Biochemist: The target is a DUF4296 domain-containing protein from Bacteroidota, or possibly one domain of it.

Its sequence is: MEIMQEKDSRSIARIYLFSAFIFCSSIITGCFEDPRDSANIVAPSGIIAKDSFVLLLSDIQLIEAASKNRVWRNDDVKKRLGEAYLEVFEKYSVSKEEFETSHAWWWSHPVAMKSVLLEVTENLSQLEAER

The starting design, a 94-residue minibinder, is: SDEEIDEVLEEVAEEYPGVDKDEVKAKIKALLKPSDDDAEYLIMALSPQPSLLGDVDKKEALKEIARLIVVSDDYEDMSLERAKKLKRIVERRQ

Here is the predicted structure of the unmutated complex.
């Protein structure tokens, strides 16, 4: 805290922002967000890695969107969506529980999740450019 | 509702002190325009909890969306773009 002013203002701004979060976290121990949340975060063991999660989430958003487009077959929609989820989970060799845990983890890291969603959007742009 | 959004923004402001709550609220409401047929695709595209993984907790979903708005200047535009792409892809496949 003593002689940090001799460098440049960019360093001071980062320290100020991190200091505010550290101060808040020392008072609140519950829903603290990890300050190391970044676009290049490495998922821990038991969490689906970013590249696989991007592909998995792209497929899930497509089947969810398709289910919204089929309003006149409500019985079939729910069954078909469940089958589509099972097919996606099989494709990536993941369980429903592994996906649920990973989904919660990625969404608890907003900076990393934005990077995930950007890549999902890029994948959809590719599909849109193809037939 | 406005009341649910206000509750969420009080919690998010504790995580990000200095956030402009009115700005974030306006962005959330723009993403949830009820008069646009694309709104259902947008809500689904934004949803942190896909419909078959359990009951959707609206307040938690709004909180996760609000956090993304706070950390990203272009989240709103990116999400609308993704929702429209999803709609176009699905409609073309019919």
């Amino acid at each position: 805290m003593e002689i940090m002013q001799e460098k440049d203002s960019r360093s001071i701004a980062r320290i100020y922002l991190f200091s505010a979060f550290i101060f808040c976290s020392s008072i609140i121990t519950g829903c603290f967000e990890d300050p190391r949340d970044s676009a290049n975060i490495v998922a821990p063991s038991g969490i689906i890695a970013k590249d696989s999660f991007v592909l998995l989430l792209s497929d899930i958003q497509l089947i969810e969107a398709a289910s919204k487009n089929r309003v006149w077959r409500n019985d079939d929609v729910k069954k078909r969506l469940g089958e589509a989820y099972l097919e996606v989970f099989e494709k990536y060799s993941v369980s429903k529980e592994e996906f649920e845990t990973s989904h919660a983890w990625w969404w608890s890291h907003p900076v990393a999740m934005k990077s995930v969603l950007l890549e999902v959007t890029e994948n959809l742009s590719q599909l849109e450019a193809e037939r | 509702s406005d009341e649910e959004i206000d509750e969420v923004l009080e919690e998010v402001a504790e995580e990000y002190p200095g956030v402009d709550k009115d700005e974030v609220k306006a962005k959330i409401k723009a993403l949830l325009k009820p008069s646009d047929d694309d709104a259902e695709y947008l809500i689904m595209a934004l949803s942190p909890q896909p419909s078959l993984l359990g009951d959707v907790d609206k307040k938690e979903a709004l909180k996760e969306i609000a956090r993304l708005i706070v950390v990203s200047d272009d989240y709103e535009d990116m999400s609308l773009e993704r929702a429209k792409k999803l709609k176009r892809i699905v409609e073309r496949r019919q």

Where does it sit?

Structural biologist: On a mostly helical surface that includes target Q61 to N69, H103 to K114, and L117 to E128. Every structure and outcome here is a computed prediction, with no measurement behind it. Each mutant is compared with the template, the best design so far.

Biochemist: Do P17V, Y41A and D74V make the association less stable?

Structural biologist: Yes, it is predicted to be far less stable, with no reliable placement. In the template, binder Y41 rests against target A65 and K68 and hydrogen-bonds to N69, while binder D74 forms a salt bridge with target K114. The new side chains cannot make those polar contacts, which may contribute.

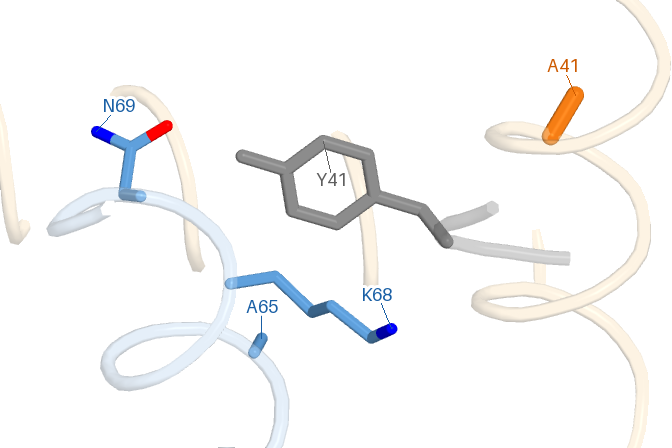
Y41A is overlaid on the template's pose, with the old side chain gray, the new one orange, and target A65, K68 and N69 blue. Throughout, dashed lines are the polar contacts of just the one model drawn; only those that persist from model to model count as bonds in the text.

Biochemist: Do Y16W, E64L, S72W and L86D make it a weaker binder?

Structural biologist: Yes, far weaker in the prediction, and its position is uncertain. Binder L86 normally nestles among target Q61, L62, A65 and L124, where burying a charge is probably costly. S72W also removes a hydroxyl beside target K114, so the blame may be shared.

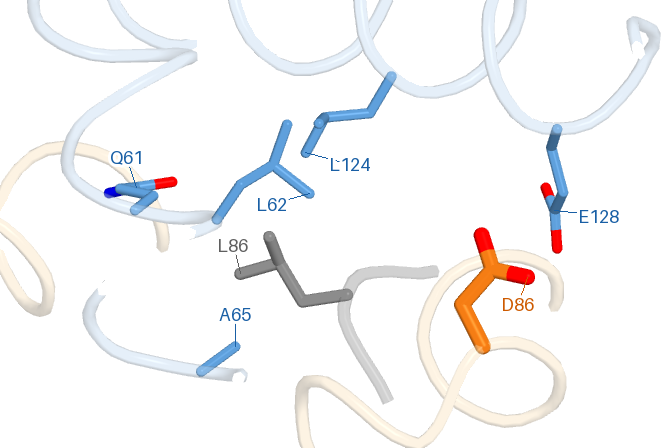
L86D is overlaid on the template's pose beside target Q61, L62, A65 and L124.

Biochemist: Would it bind better or worse after E64R?

Structural biologist: Better, as modelled, so this becomes the template. Both side chains lie against target W107, and binder E81 gains contact with target T121. An aromatic face generally suits a positive charge better than a negative one, which may explain the gain.

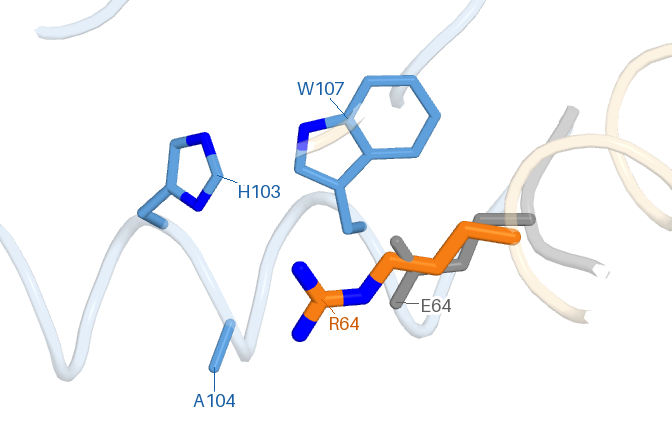
E64R is shown with target H103, A104 and W107.

Biochemist: Is the mutant with Y41F, P48Q, Q49M and R88K worse at binding than the template?

Structural biologist: Yes, it is predicted to be worse. Binder F41 keeps its packing but lacks the hydroxyl for bonding to target N69, and binder Q48 loses proline's contact with target W107. Binder K88 preserves the salt bridge to target E128, making it a less likely cause.

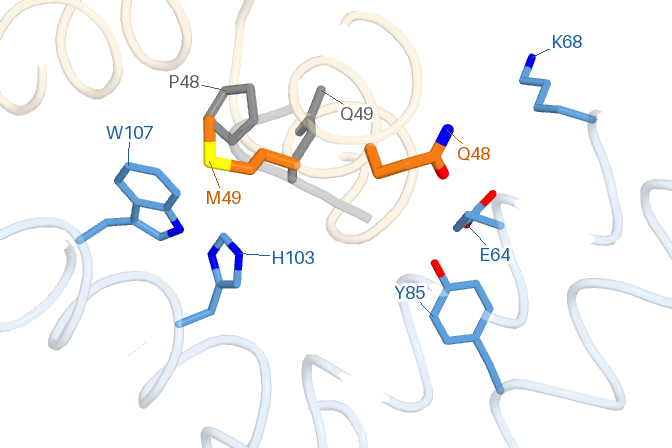
P48Q and Q49M are shown with target H103 and W107, with the template overlaid on the new pose.

Biochemist: Do M44V, E60K and R93H destabilize the association?

Structural biologist: No, the modelled association becomes more stable, and all three carry forward. Binder M44 touches target E64 and A65, whereas the compact valine also meets Q61 and K68. Binder E40 gains a salt bridge to target R73, although binder Y41 loses target N69. With little contact from binder K60 or H93, valine is a plausible but unproven cause.

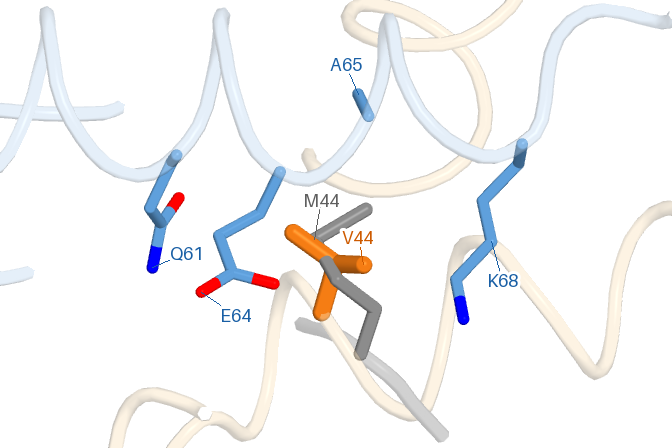
M44V is shown with target Q61, E64, A65 and K68.

Biochemist: Do R64I, L86M, R92E and H93E weaken binding?

Structural biologist: Yes, predicted binding is far weaker. Binder M86 loses leucine's contacts with target L62 and L124, and binder E92 loses arginine's contact with target R131. Binder I64 still meets target W107, but without a charge. Both poorer fit and a more acidic surface could matter.

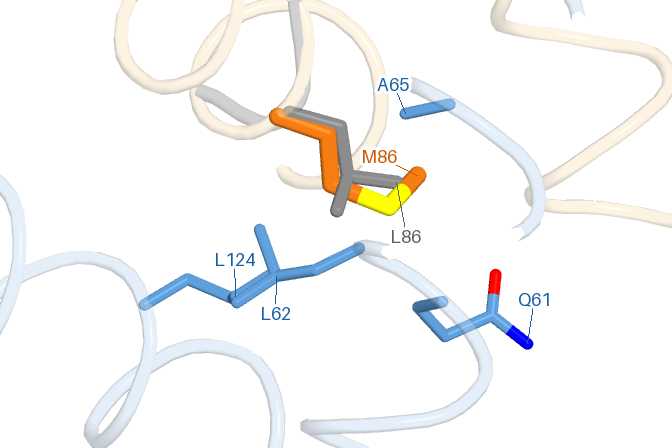
L86M is shown with target Q61, L62, A65 and L124.

Biochemist: Would binding be better or worse after L52P?

Structural biologist: Neither, it is expected to be similar, so the template stays. In its loop, binder L52 touches target Y85, F89 and K96. Proline keeps Y85 and makes a backbone hydrogen bond to K96, perhaps offsetting the lost packing.

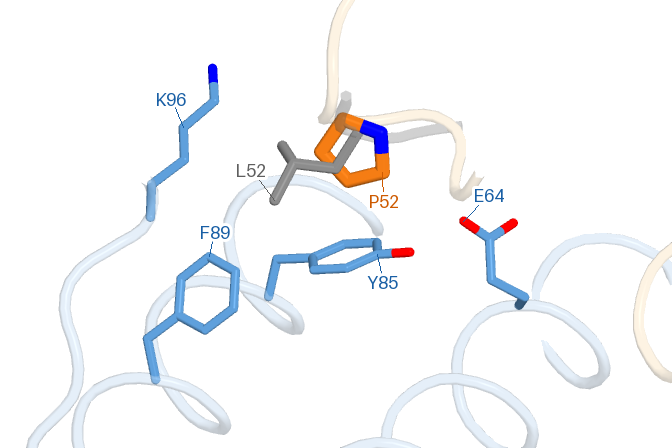
L52P is shown with target Y85, F89 and K96.

Biochemist: Is the S47N, D74P and R82K mutant worse than the template?

Structural biologist: Yes, far worse by prediction, and it sits differently. Binder R82 hydrogen-bonds to target Q61, T121 and the backbone of L117, while lysine makes no lasting contact. Its single amino group probably cannot replace arginine's branched head, though the two loop replacements may also contribute.

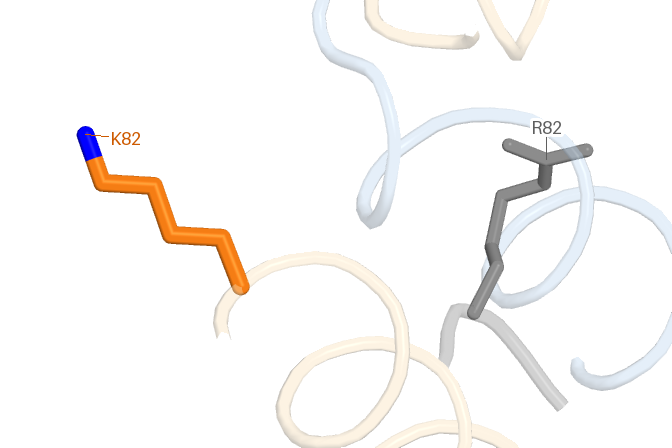
R82K is shown with the template overlaid on the new pose and no target residue near enough to draw.

Biochemist: Do E40Y, S51Y and I89K make the association less stable?

Structural biologist: Yes, computed stability falls sharply. Binder Y40 loses the salt bridge to target R73. Binder K89 pairs with target E128 but gives up isoleucine's hydrophobic contacts with L62, L124 and L127. Binder Y51 reaches target L81, yet keeps only the backbone hydrogen bond to target E64. The new contacts apparently fail to compensate.

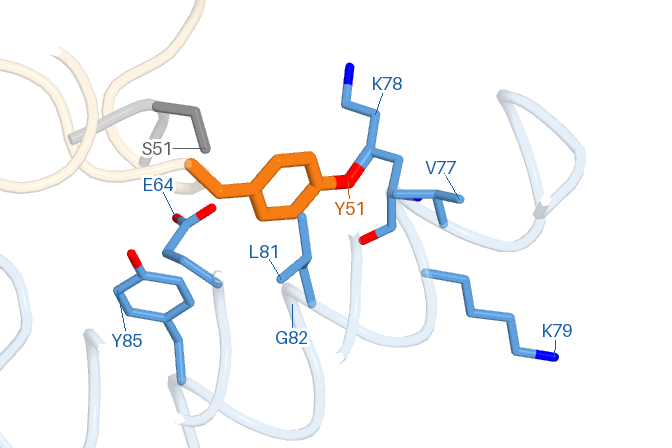
S51Y is shown with target E64, L81 and Y85.

Biochemist: Do E15Q, Y16H, Y41W and R88Y make it a weaker binder?

Structural biologist: Yes, weaker as modelled. Binder W41 adds contact with target N69, but binder Y88 cannot keep the salt bridge to target E128, and binder E40 loses its own to target R73. Those losses may outweigh the extra packing.

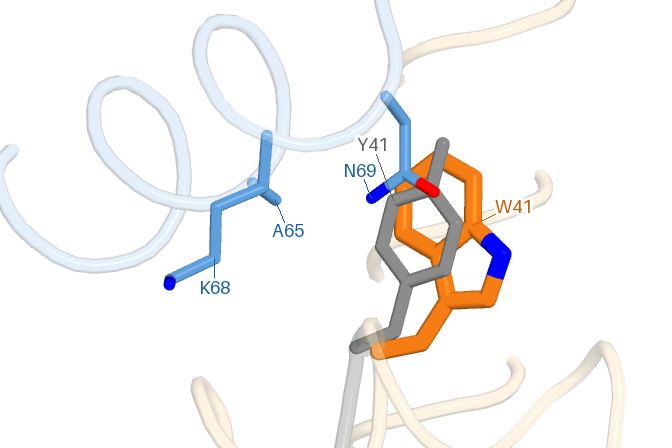
Y41W is shown with target A65, K68 and N69.

Biochemist: Would it bind better or worse after Y41A, L46E, L86K and R92Y?

Structural biologist: Far worse, according to the prediction, which finds no convincing arrangement. L86K puts a charge where leucine meets target L62 and L124, and Y41A removes the ring beside target A65. Either could hurt, but neither is isolated.

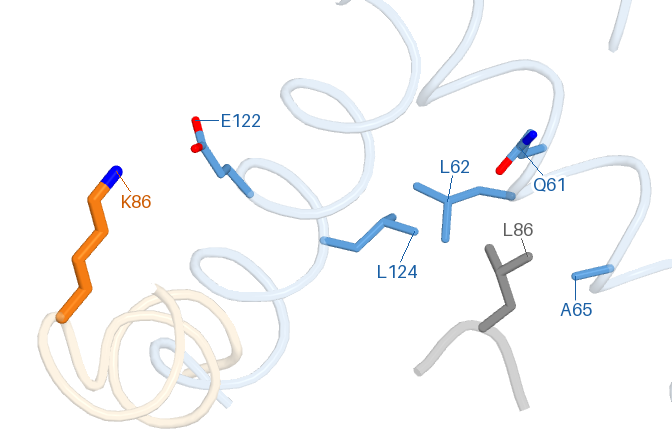
L86K is overlaid on the template's pose beside target Q61, L62, A65 and L124.

Biochemist: Is the Q94H mutant worse at binding than the template?

Structural biologist: No, they are predicted to be comparable, and Q94 stays. Either side chain at the binder's C-terminus only grazes target N69 and V71, so little seems to depend on it.

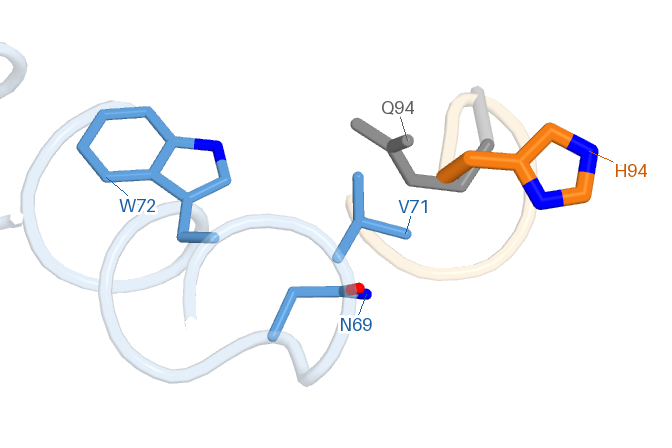
Q94H is shown with target N69, V71 and W72.

Biochemist: Does S47F make the association less stable?

Structural biologist: No, computed stability is about the same, and the template is unchanged. Serine merely brushes target W107, whereas phenylalanine lies against target L57, I60, Q61, E64 and H103, with its backbone bonded to W107. The contacts don't explain why this brings no gain.

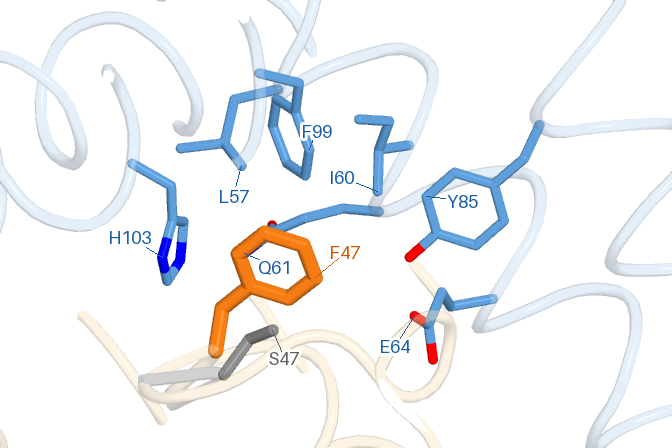
S47F is shown with target L57, I60, Q61, E64 and H103.

Biochemist: Do E40G, L52P and L68M weaken binding?

Structural biologist: No, predicted binding is essentially unchanged, and none is kept. Binder M68 retains leucine's contacts with target W107, P110 and K114 and adds M113, while binder P52 keeps target Y85. Binder G40 loses the salt bridge to target R73, suggesting that this pair is dispensable here.

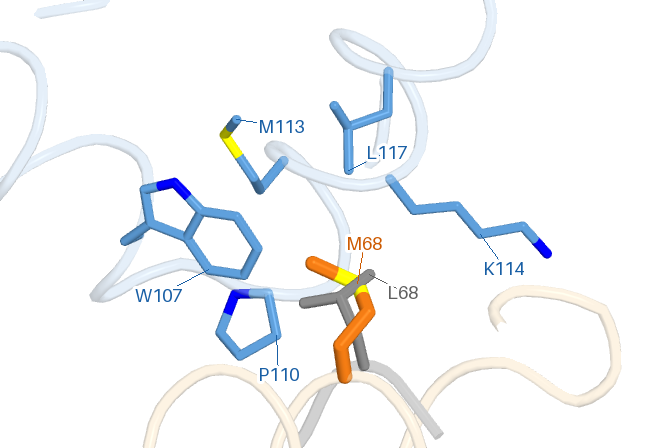
L68M is shown with target W107, P110, M113 and K114.

Biochemist: Would it bind better or worse after S47G, P48S, Q49K and H93R?

Structural biologist: Better, the prediction says, and this becomes the template. The backbone of binder G47 hydrogen-bonds to target H103 and W107, where serine made only glancing contact, and binder S48 still meets W107. Binder R64 also gains a bond to target H103, while binder K49 and R93 hardly engage. Glycine and the loss of proline may let the loop settle closer, though their effects aren't separated.

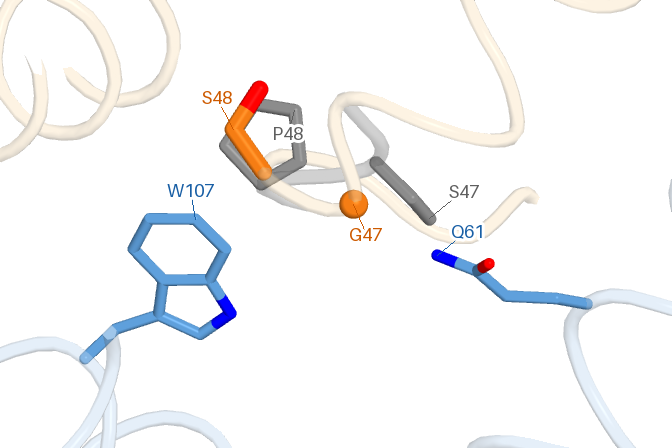
S47G and P48S are shown with target Q61 and W107.

Biochemist: Is the V44N mutant worse than the template?

Structural biologist: Yes, it is predicted to be far worse, with no dependable placement. Binder V44 fits against target Q61, E64 and K68, and its backbone bonds to Q61. Those polar residues have hydrocarbon stems, which probably suit valine or methionine better than an amide. Asparagine may also unsettle the binder's helix.

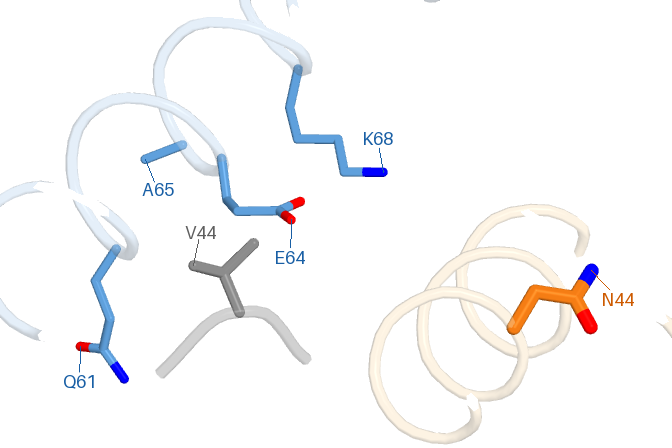
V44N is overlaid on the template's pose beside target Q61, E64, A65 and K68.

Biochemist: Do L52F, L68D, R82A and L86R destabilize the association?

Structural biologist: Yes, greatly in the prediction, leaving the complex ill-defined. Charges replace the leucines facing target W107 and L62, and binder A82 cannot make arginine's hydrogen bond to target T121. With so many likely losses, the effect of L52F near target Y85 is unreadable.

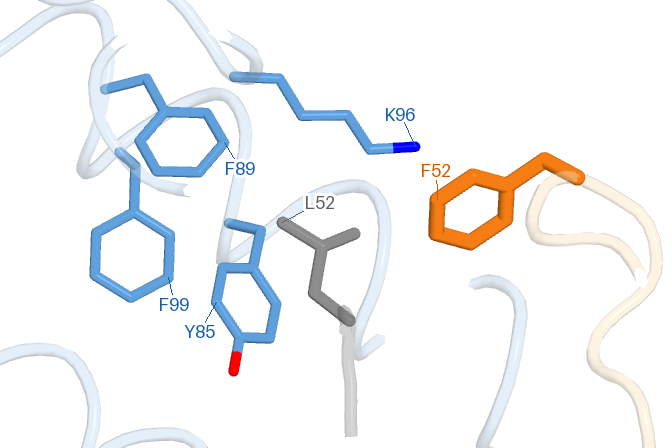
L52F is overlaid on the template's pose beside target Y85, F89, K96 and F99.

Biochemist: Do P50R, L86F, V90L and R93Y make it a weaker binder?

Structural biologist: Yes, far weaker as modelled, with no trustworthy orientation. Binder L86 and V90 both meet target A65 in the template, so larger side chains may crowd that helix despite being hydrophobic. P50R also replaces a ring resting on target H103.

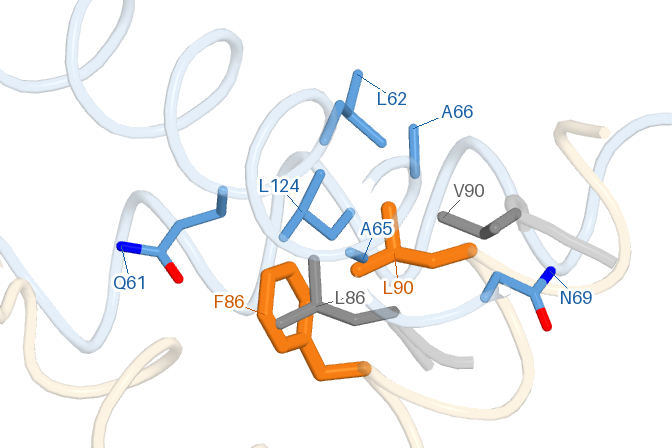
L86F and V90L are shown with target L62, A65, A66, N69 and L124.

Biochemist: Would binding be better or worse after R64I, R67K, E81Q and R82D?

Structural biologist: It is expected to be far worse, and no clear binding mode emerges. Aspartate is probably too short to reproduce binder R82's contacts with target L117, T121 and L124. R64I also removes the charge beside target W107 and the side chain that bonds to target H103.

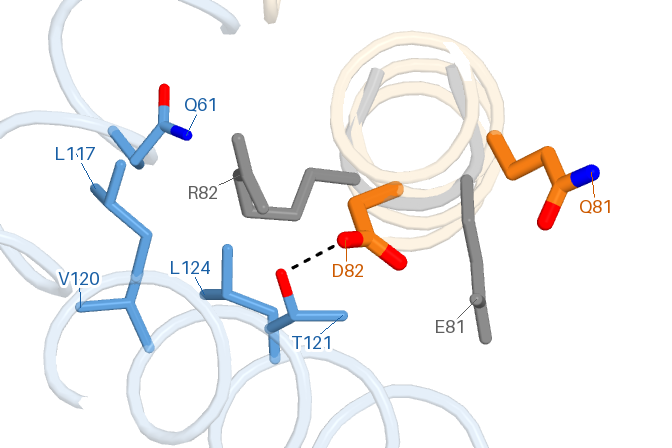
R82D and E81Q are shown with target Q61, L117, T121 and L124.

Biochemist: Which design is best overall?

Structural biologist: The one carrying M44V, S47G, P48S, Q49K, E60K and E64R, with binder position 93 back to arginine. It is predicted to bind far better than the start, with a confidently modelled interface.

Its sequence is: SDEEIDEVLEEVAEEYPGVDKDEVKAKIKALLKPSDDDAEYLIVALGSKPSLLGDVDKKKALKRIARLIVVSDDYEDMSLERAKKLKRIVERRQ

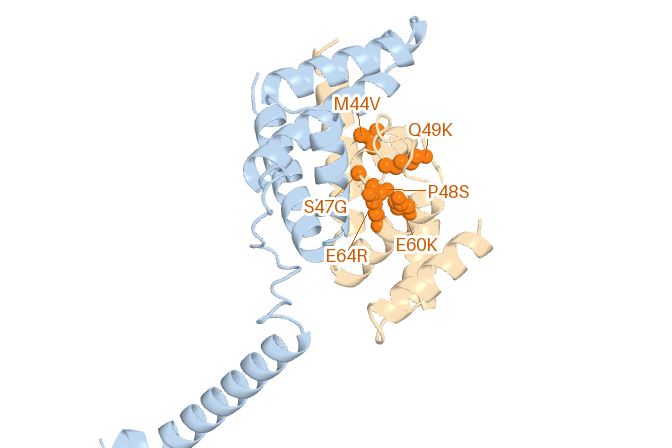
The final complex shows the target in pale blue and the binder in pale orange, with side chains that differ from the start as orange spheres.

Biochemist: What does this target want from a binder?

Structural biologist: The predictions favor closely fitting hydrophobic side chains: binder V44 against target Q61, E64 and K68, binder L86 and I89 against target L62 and L124, and leucine or methionine at binder 68 beside target W107 and P110.

Around these, they favor binder R64 beside target W107, a binder loop with G47 whose backbone reaches target H103 and W107, and binder S51 bonded to target E64. Binder R82 suits target T121, and positive side chains at binder 85 and 88 suit target E128.

They argue against asparagine at binder 44, charges at 68, 86 or 89, and replacing R82 or L86 even with similar residues. Extra contact alone, as with S47F, need not help. The evidence is clearest for E64R and against V44N, each seen on its own; the other preferences are inferred from contacts and grouped replacements.